Side-chain replacements in a minibinder against ribosomal protein uS15

The target is small ribosomal subunit protein uS15.

Target sequence: MYLTSEKKEEIFSKHGKGKNDTGSAEGQIALFTHRIAHLSEHLKTNRKDYNTERSLVMLVGKRRSLLDYLMKKDIIRYRAIVKELGLRK

Starting minibinder sequence: SMNEAELEAWARLSVTYVIAQSGALDPSDISREEFEELAKEFAGDDLTDELLERAWRKLKRLQ

Folding the sequences together gives this model.
């Protein structure tokens, strides 16, 4: 449930310009995707945790907004991150 | 064995899960087949016909 500083650094170093680049669209999309996966697994066994459900809905919306932004600004980067993260079929 | 309130909540969660896992920008891009696949992934053996249809109707209303 917690997202540690080490995990944040790993995600941003893998998807950003470096481990301290927390501002890139790809880095944020990857972070949201990781968090979304974690909360989704939690809800499979904790169906009445409505606060977590609300957080999940919010994160999905934020990721979609960033994906839409990236698609409009740079279709090549958009396609790359979508493929890397296994999004959109 | 779910009551109506639980069935409604479970259907809502299934839709949220499907949208999250599909990565779709628009819920209308999620086919019935993809929806069933992901809903089964979420609910497992608890996915009844009633739950599936209720969740599908919720997804369609988002369009």
């Amino acid at each position: 449930m917690y997202l540690t500083s080490e995990k944040k650094e790993e995600i941003f170093s893998k998807h950003g310009k470096g481990k301290n680049d927390t501002g890139s669209a790809e880095g944020q999309i990857a972070l949201f995707t990781h968090r979304i996966a974690h909360l989704s697994e939690h809800l499979k066994t904790n169906r009445k945790d409505y606060n977590t459900e609300r957080s999940l809905v919010m994160l999905v919306g934020k990721r979609r907004s960033l994906l839409d932004y990236l698609m409009k600004k740079d279709i090549i980067r958009y396609r790359a991150i979508v493929k890397e993260l296994g999004l959109r079929k | 064995s779910m009551n109506e309130a639980e069935l409604e909540a479970w259907a809502r969660l299934s839709v949220t899960y499907v949208i999250a896992q599909s990565g779709a920008l628009d819920p209308s891009d999620i086919s019935r087949e993809e929806f069933e696949e992901l809903a089964k992934e979420f609910a497992g053996d608890d996915l009844t016909d009633e739950l599936l249809e209720r969740a599908w109707r919720k997804l369609k209303r988002l369009q």

All structures and binding effects described here are computed predictions, not measurements.

Does a binder carrying Ala20→Val and Leu25→Tyr gain or lose predicted affinity? It loses a great deal. In the parent sequence, Ala20 in helix 1 rests against target Leu56, and the backbone of loop residue Leu25 hydrogen-bonds to target Arg64. The candidate cannot be placed reliably on the target. The larger side chains may crowd the interface, but neither replacement can be blamed alone.

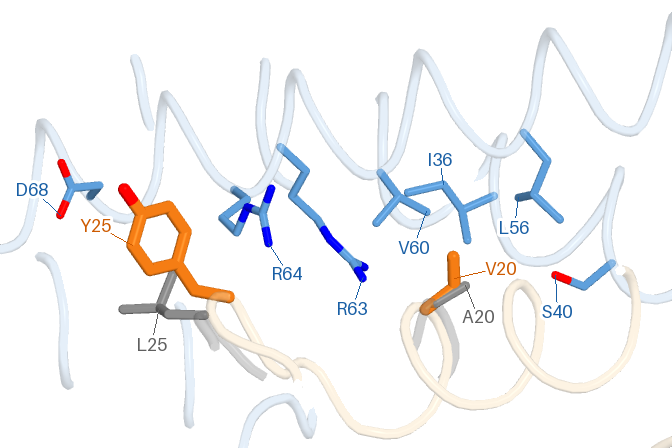
Ala20→Val and Leu25→Tyr are laid onto the parent's pose near target Leu56, Val60 and Arg64, with old side chains gray, new ones orange and target residues blue. The close-ups each come from a single predicted structure, whose polar contacts are dashed; a bond that most other predictions lack is treated as absent in the text.

Does Gln21→Lys damage predicted binding? It doesn't; binding improves, and this candidate becomes the parent sequence. Gln21, in helix 1, only grazes target Ser40, whereas lysine forms a salt bridge with target Glu41. A long, positive side chain seems well suited to reaching this acidic neighbor.

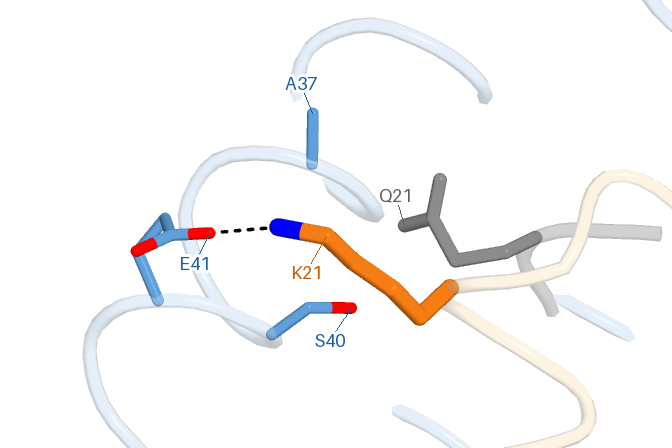
Gln21→Lys is shown with target Ala37, Ser40 and Glu41.

In which direction, if any, does Phe42→Thr move modelled binding? Sharply downward. Phe42, in helix 2, lies against target Leu43, Lys44 and Arg47, and its backbone hydrogen-bonds to that arginine. With threonine, no dependable bound arrangement emerges. A small polar residue probably cannot cover the leucine and the long aliphatic stems of lysine and arginine as the ring does.

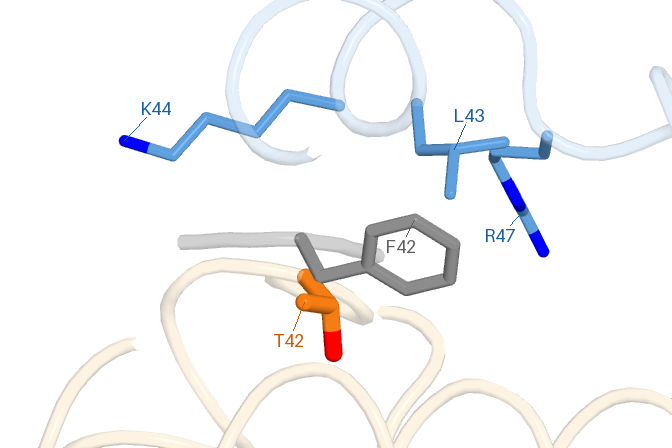
Phe42→Thr is shown with target Leu43, Lys44 and Arg47.

Would dropping Arg12→Tyr from the panel mean missing a better binder? No; predicted binding declines steeply. Arg12, in helix 1, forms a salt bridge with target Glu53. The tyrosine candidate has no convincing placement, plausibly because a neutral ring cannot supply that charge pairing.

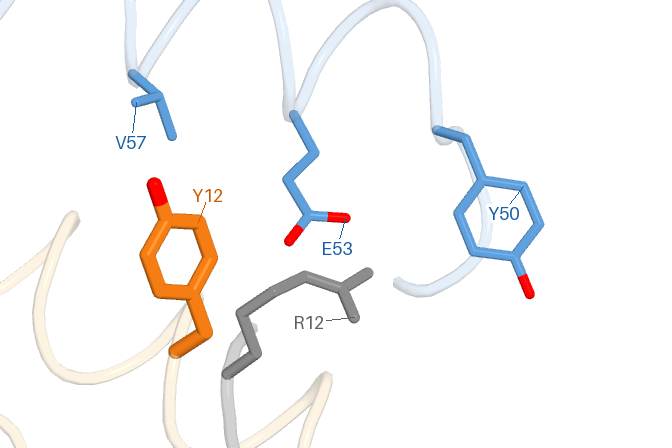
Arg12→Tyr appears beside target Tyr50, Glu53 and Val57.

Would Glu41→Trp make the binder better? Probably not; it is predicted to be worse. The binder's Glu41, in helix 2, hardly reaches target Lys44, while tryptophan leans on it. Elsewhere, binder Asp26 gains a salt bridge with target Arg64, and binder Leu25 loses contact with target Val82. The added packing may not repay the removal of a negative charge near the lysine.

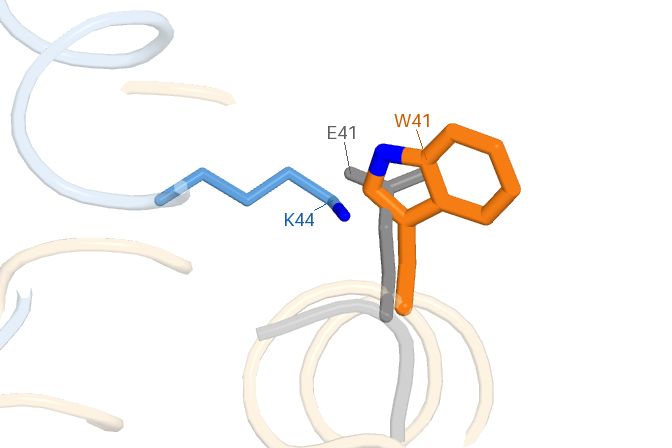
The binder's Glu41→Trp appears beside target Lys44.

Does Asp29→Ser improve predicted binding? Yes, and it joins Lys21 in the parent sequence. Loop residue Asp29 touches target Lys89 and hydrogen-bonds through its backbone to target Arg88. Serine bonds to Arg88 through its side chain, so a compact hydroxyl may fit better here. Binder Leu25 again loses target Val82, which suggests that this contact is dispensable.

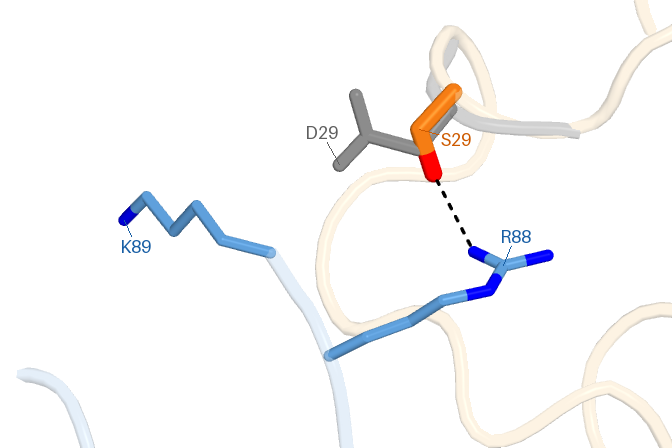
Asp29→Ser is shown with target Arg88 and Lys89.

Does the Phe42→Val candidate gain or lose computed affinity? It loses heavily. Valine only brushes target Leu43 and Arg47, giving up the ring's packing and the backbone hydrogen bond. Binder Leu25 picks up target Tyr78, but binder Arg12 and Leu13 lose packing against target Glu53 and Tyr50, respectively. Since valine and threonine both fare badly, position 42 seems to need size as well as hydrophobicity.

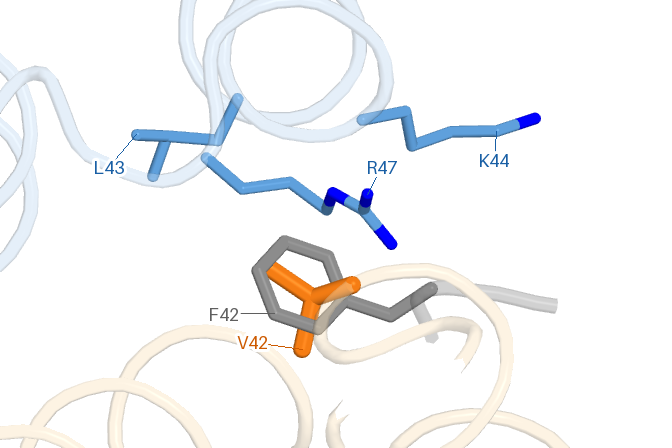
Phe42→Val is shown with target Leu43, Lys44 and Arg47.

Do Trp10→Gln and Glu41→Asp together damage predicted binding? They don't; it improves greatly, and both enter the parent sequence. Trp10, in helix 1, rests on target Arg47, whereas glutamine hydrogen-bonds to that residue's backbone. Aspartate turns a marginal contact with target Lys44 into a salt bridge. Binder Ala9 also gains packing against target Tyr50, as do binder Leu13 and Asp46 against target Arg47. Better polar pairing is a likely reason, though the credit cannot be divided between the replacements.

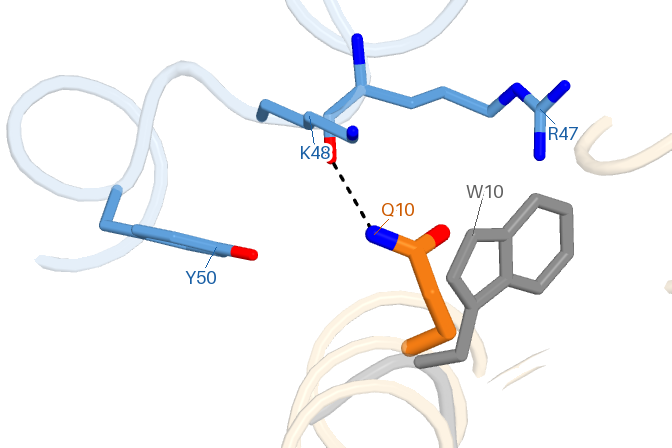
Trp10→Gln appears beside target Arg47, Lys48 and Tyr50.

Which way, if at all, do Ala9→Met and Tyr17→Leu shift expected binding? Far downward. Both lie in helix 1. Methionine touches target Tyr50 as alanine does, while leucine keeps tyrosine's contact with target Ser40 but loses target Lys44. Despite some new contacts elsewhere, binder Lys21 loses its salt bridge and binder Phe42 leaves target Leu43. The tyrosine ring may support this whole patch, although methionine's bulk could also be responsible.

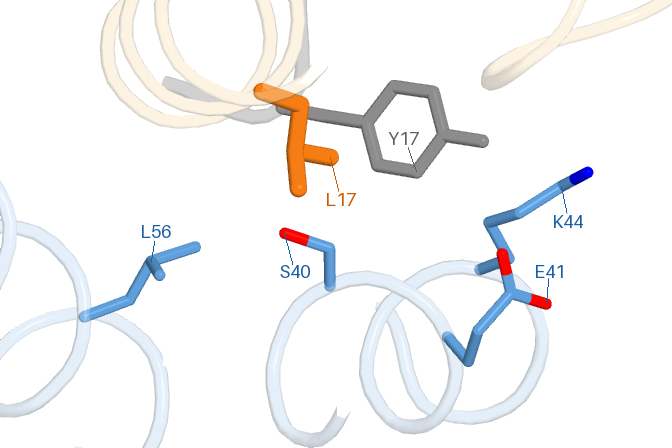
Tyr17→Leu is shown with target Ser40, Glu41, Lys44 and Leu56.

Would leaving out Gly23→Glu mean missing a better binder? No; modelled binding declines. This loop position keeps its backbone-to-backbone hydrogen bond with target Arg88 and adds contact with target Leu87, while binder Leu13 loses target Leu43. Glycine may permit a loop shape that other residues adopt less easily.

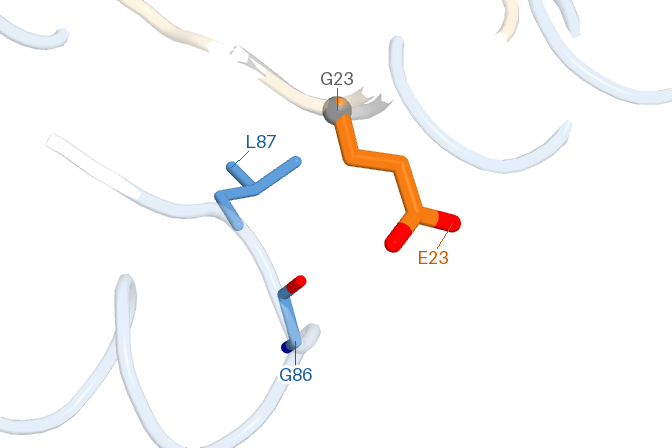
Gly23→Glu appears beside target Gly86 and Leu87.

Would Arg61→Ala make the binder better? Probably not; predicted binding looks unchanged. Neither residue at this helix 3 position makes lasting contact with the target, which likely explains the indifference. The parent sequence keeps arginine.

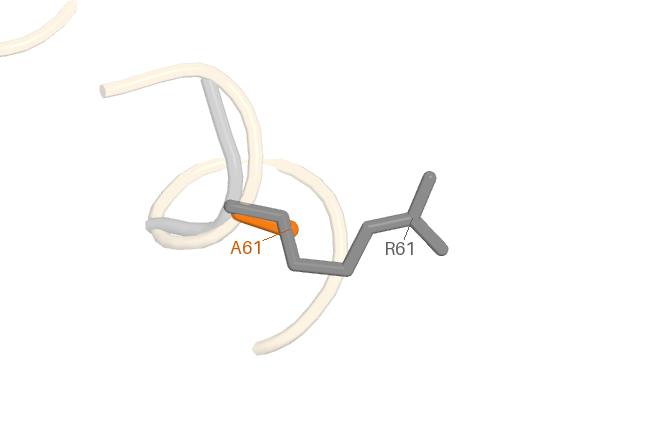
Arg61→Ala is shown with no target residue near enough to draw.

Do Gln10→Trp and Asp26→Glu improve computed binding? No, they make it worse. Tryptophan trades the hydrogen bond to target Arg47's backbone for packing. In the loop, Asp26 only skims target Arg64, Arg88 and Lys89, whereas glutamate forms a salt bridge with Arg64. Among other shifts, binder Leu13 and Asp46 lose their packing against target Arg47. This fits a preference for glutamine at position 10, but the paired replacement prevents a clean test.

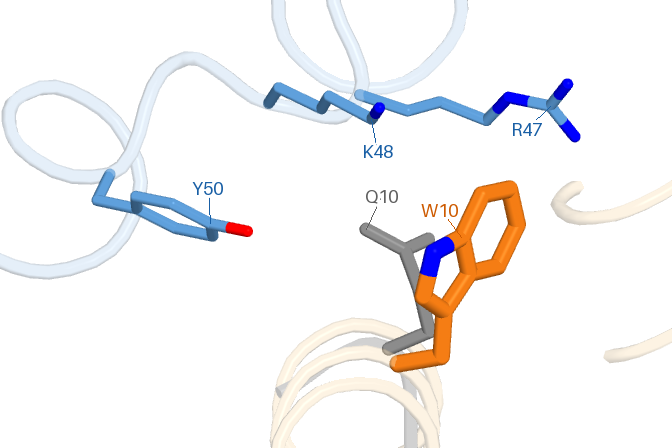
Gln10→Trp is shown with target Arg47, Lys48 and Tyr50.

Does the Ala24→Glu candidate gain or lose predicted affinity? It loses affinity. Either residue at this loop position lies against target Arg88, and glutamate forms no salt bridge despite its complementary charge. Binder Arg12 even gains packing against target Glu53, so the contacts do not explain the decline.

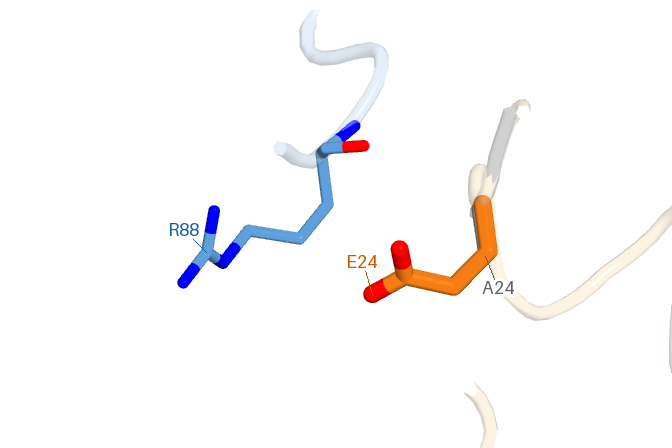
Ala24→Glu appears beside target Arg88.

Do Ser1→His and Leu13→Met damage modelled binding? They don't; it holds steady, and the parent sequence stays as it is. Position 1 has no persistent target contact either way. In helix 1, methionine meets target Leu43, Arg47, Tyr50 and Glu53 just as leucine does, suggesting that a similarly sized hydrophobic side chain can do the same job.

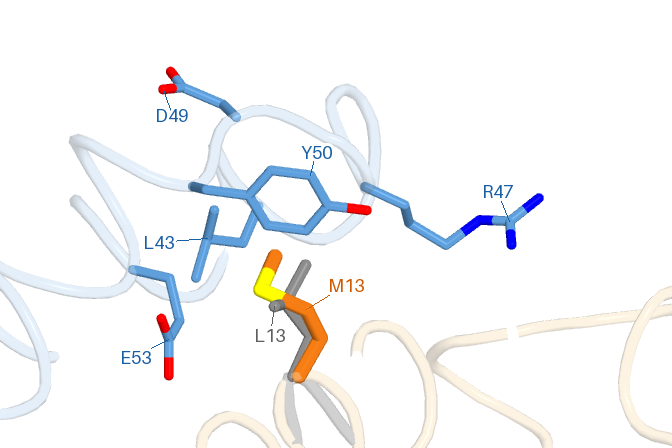
Leu13→Met is shown with target Leu43, Arg47, Tyr50 and Glu53.

In which direction, if any, do Tyr17→Asn and Gly23→Tyr move predicted binding? Steeply downward. In the parent sequence, Tyr17 covers target Ser40 and Lys44, and Gly23 pairs with the backbone of target Arg88. The candidate yields no trustworthy bound structure. Losing the ring in the helix, putting bulk in the loop, or both could be the cause.

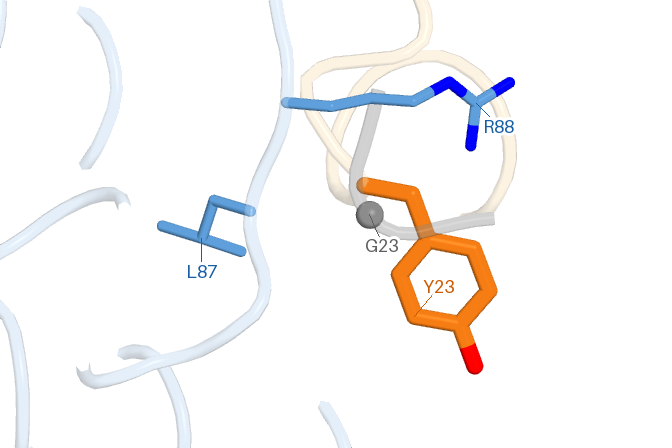
Gly23→Tyr is laid onto the parent's pose beside target Leu87 and Arg88.

Would dropping the candidate with Asn3→Ser and Ala5→Ser mean missing a better binder? No, it is expected to bind about the same, and it is not carried forward. These positions, in the opening loop and helix 1, do not consistently engage the target before or after replacement.

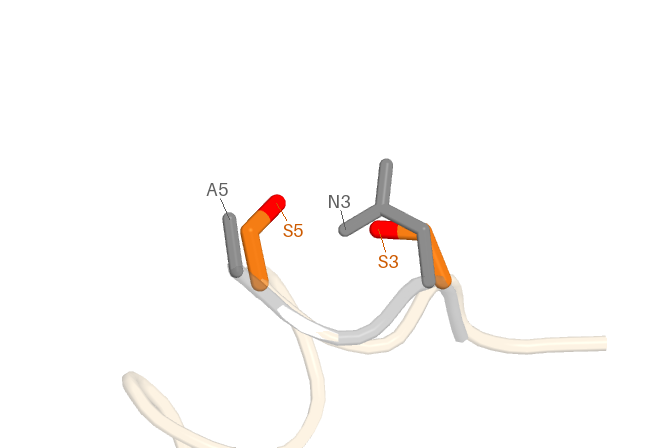
Asn3→Ser and Ala5→Ser are shown with no target residue near enough to draw.

Would Ala43→Leu make the binder better? Probably not; predicted binding is about level, and alanine stays. In helix 2, leucine settles against target Arg47, which alanine scarcely reaches, and binder Arg12 gains packing against target Glu53. Binder Asp46 loses its own packing against Arg47, however, so the changes may cancel.

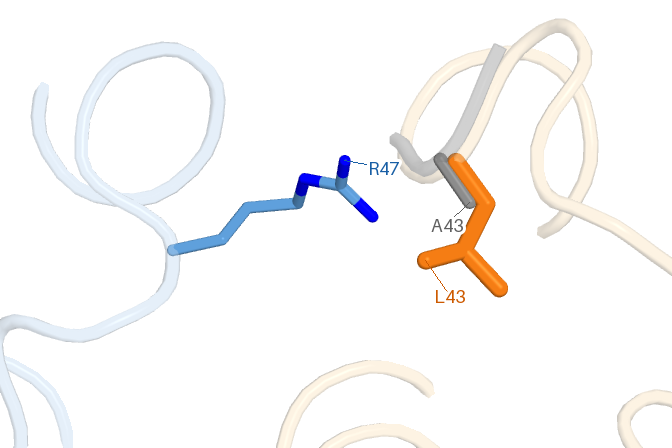
The binder's Ala43→Leu appears beside target Arg47.

Do Gln10→Arg and Ser22→Thr improve predicted binding? No, they make it much worse. Arginine gives up glutamine's hydrogen bond and puts a positive charge against target Arg47. At the end of helix 1, threonine, like serine, bonds through its backbone to target Arg88, and it adds packing there. Binder Ala20 and Leu25 gain contacts, but binder Ala9 and Leu13 lose target Tyr50, and Leu13 also loses target Leu43. Charge repulsion is a plausible cause, though threonine may contribute.

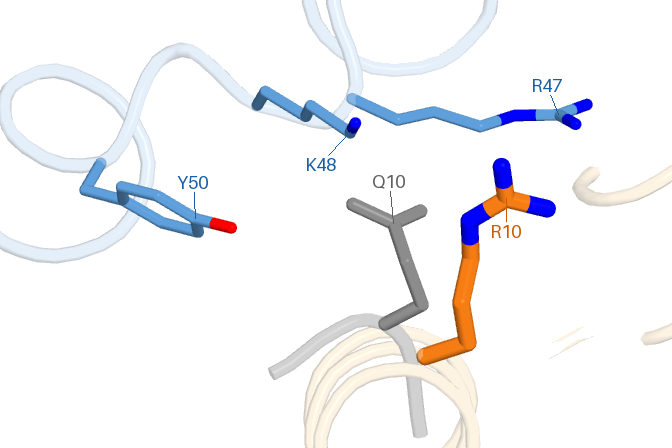
Gln10→Arg is shown with target Arg47, Lys48 and Tyr50.

The best candidate overall carries Trp10→Gln, Gln21→Lys, Asp29→Ser and Glu41→Asp. It is predicted to bind far better than the starting sequence, with a confidently modelled interface.

Final sequence: SMNEAELEAQARLSVTYVIAKSGALDPSSISREEFEELAKDFAGDDLTDELLERAWRKLKRLQ

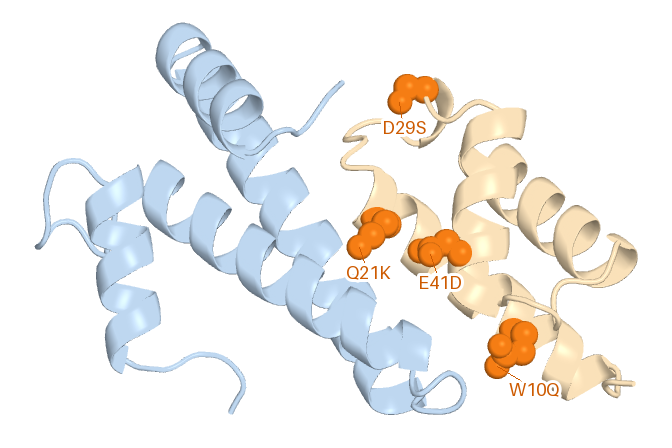
The final complex is shown with the target pale blue, the binder pale orange and the side chains that differ from the start as orange spheres.

The predictions favor a binder whose helix 1 lays Ala9, Leu13, Thr16, Tyr17 and Ala20 across the target surface running from Ser40 to Val57, with the large ring of binder Phe42 covering target Leu43, Lys44 and Arg47. Methionine also appears acceptable at position 13. Around this packing, they favor complementary charges: binder Arg12 with target Glu53, binder Lys21 with target Glu41, and binder Asp41, Asp46 and Glu34 with target Lys44, Arg47 and Arg88, respectively. Neutral hydrogen-bonding residues appear to suit positions 10 and 29. Binder residues 22 to 25 hold target Arg88 largely through backbone hydrogen bonds, with small residues preferred at 23 and 24.

The predictions argue against shrinking Phe42, removing the charge of Arg12, putting tryptophan at binder position 41, or putting glutamate at 23 or 24. With less certainty, because these replacements come in pairs, they also discourage losing the Tyr17 ring, enlarging positions 20 and 25 together, and placing a positive charge beside target Arg47.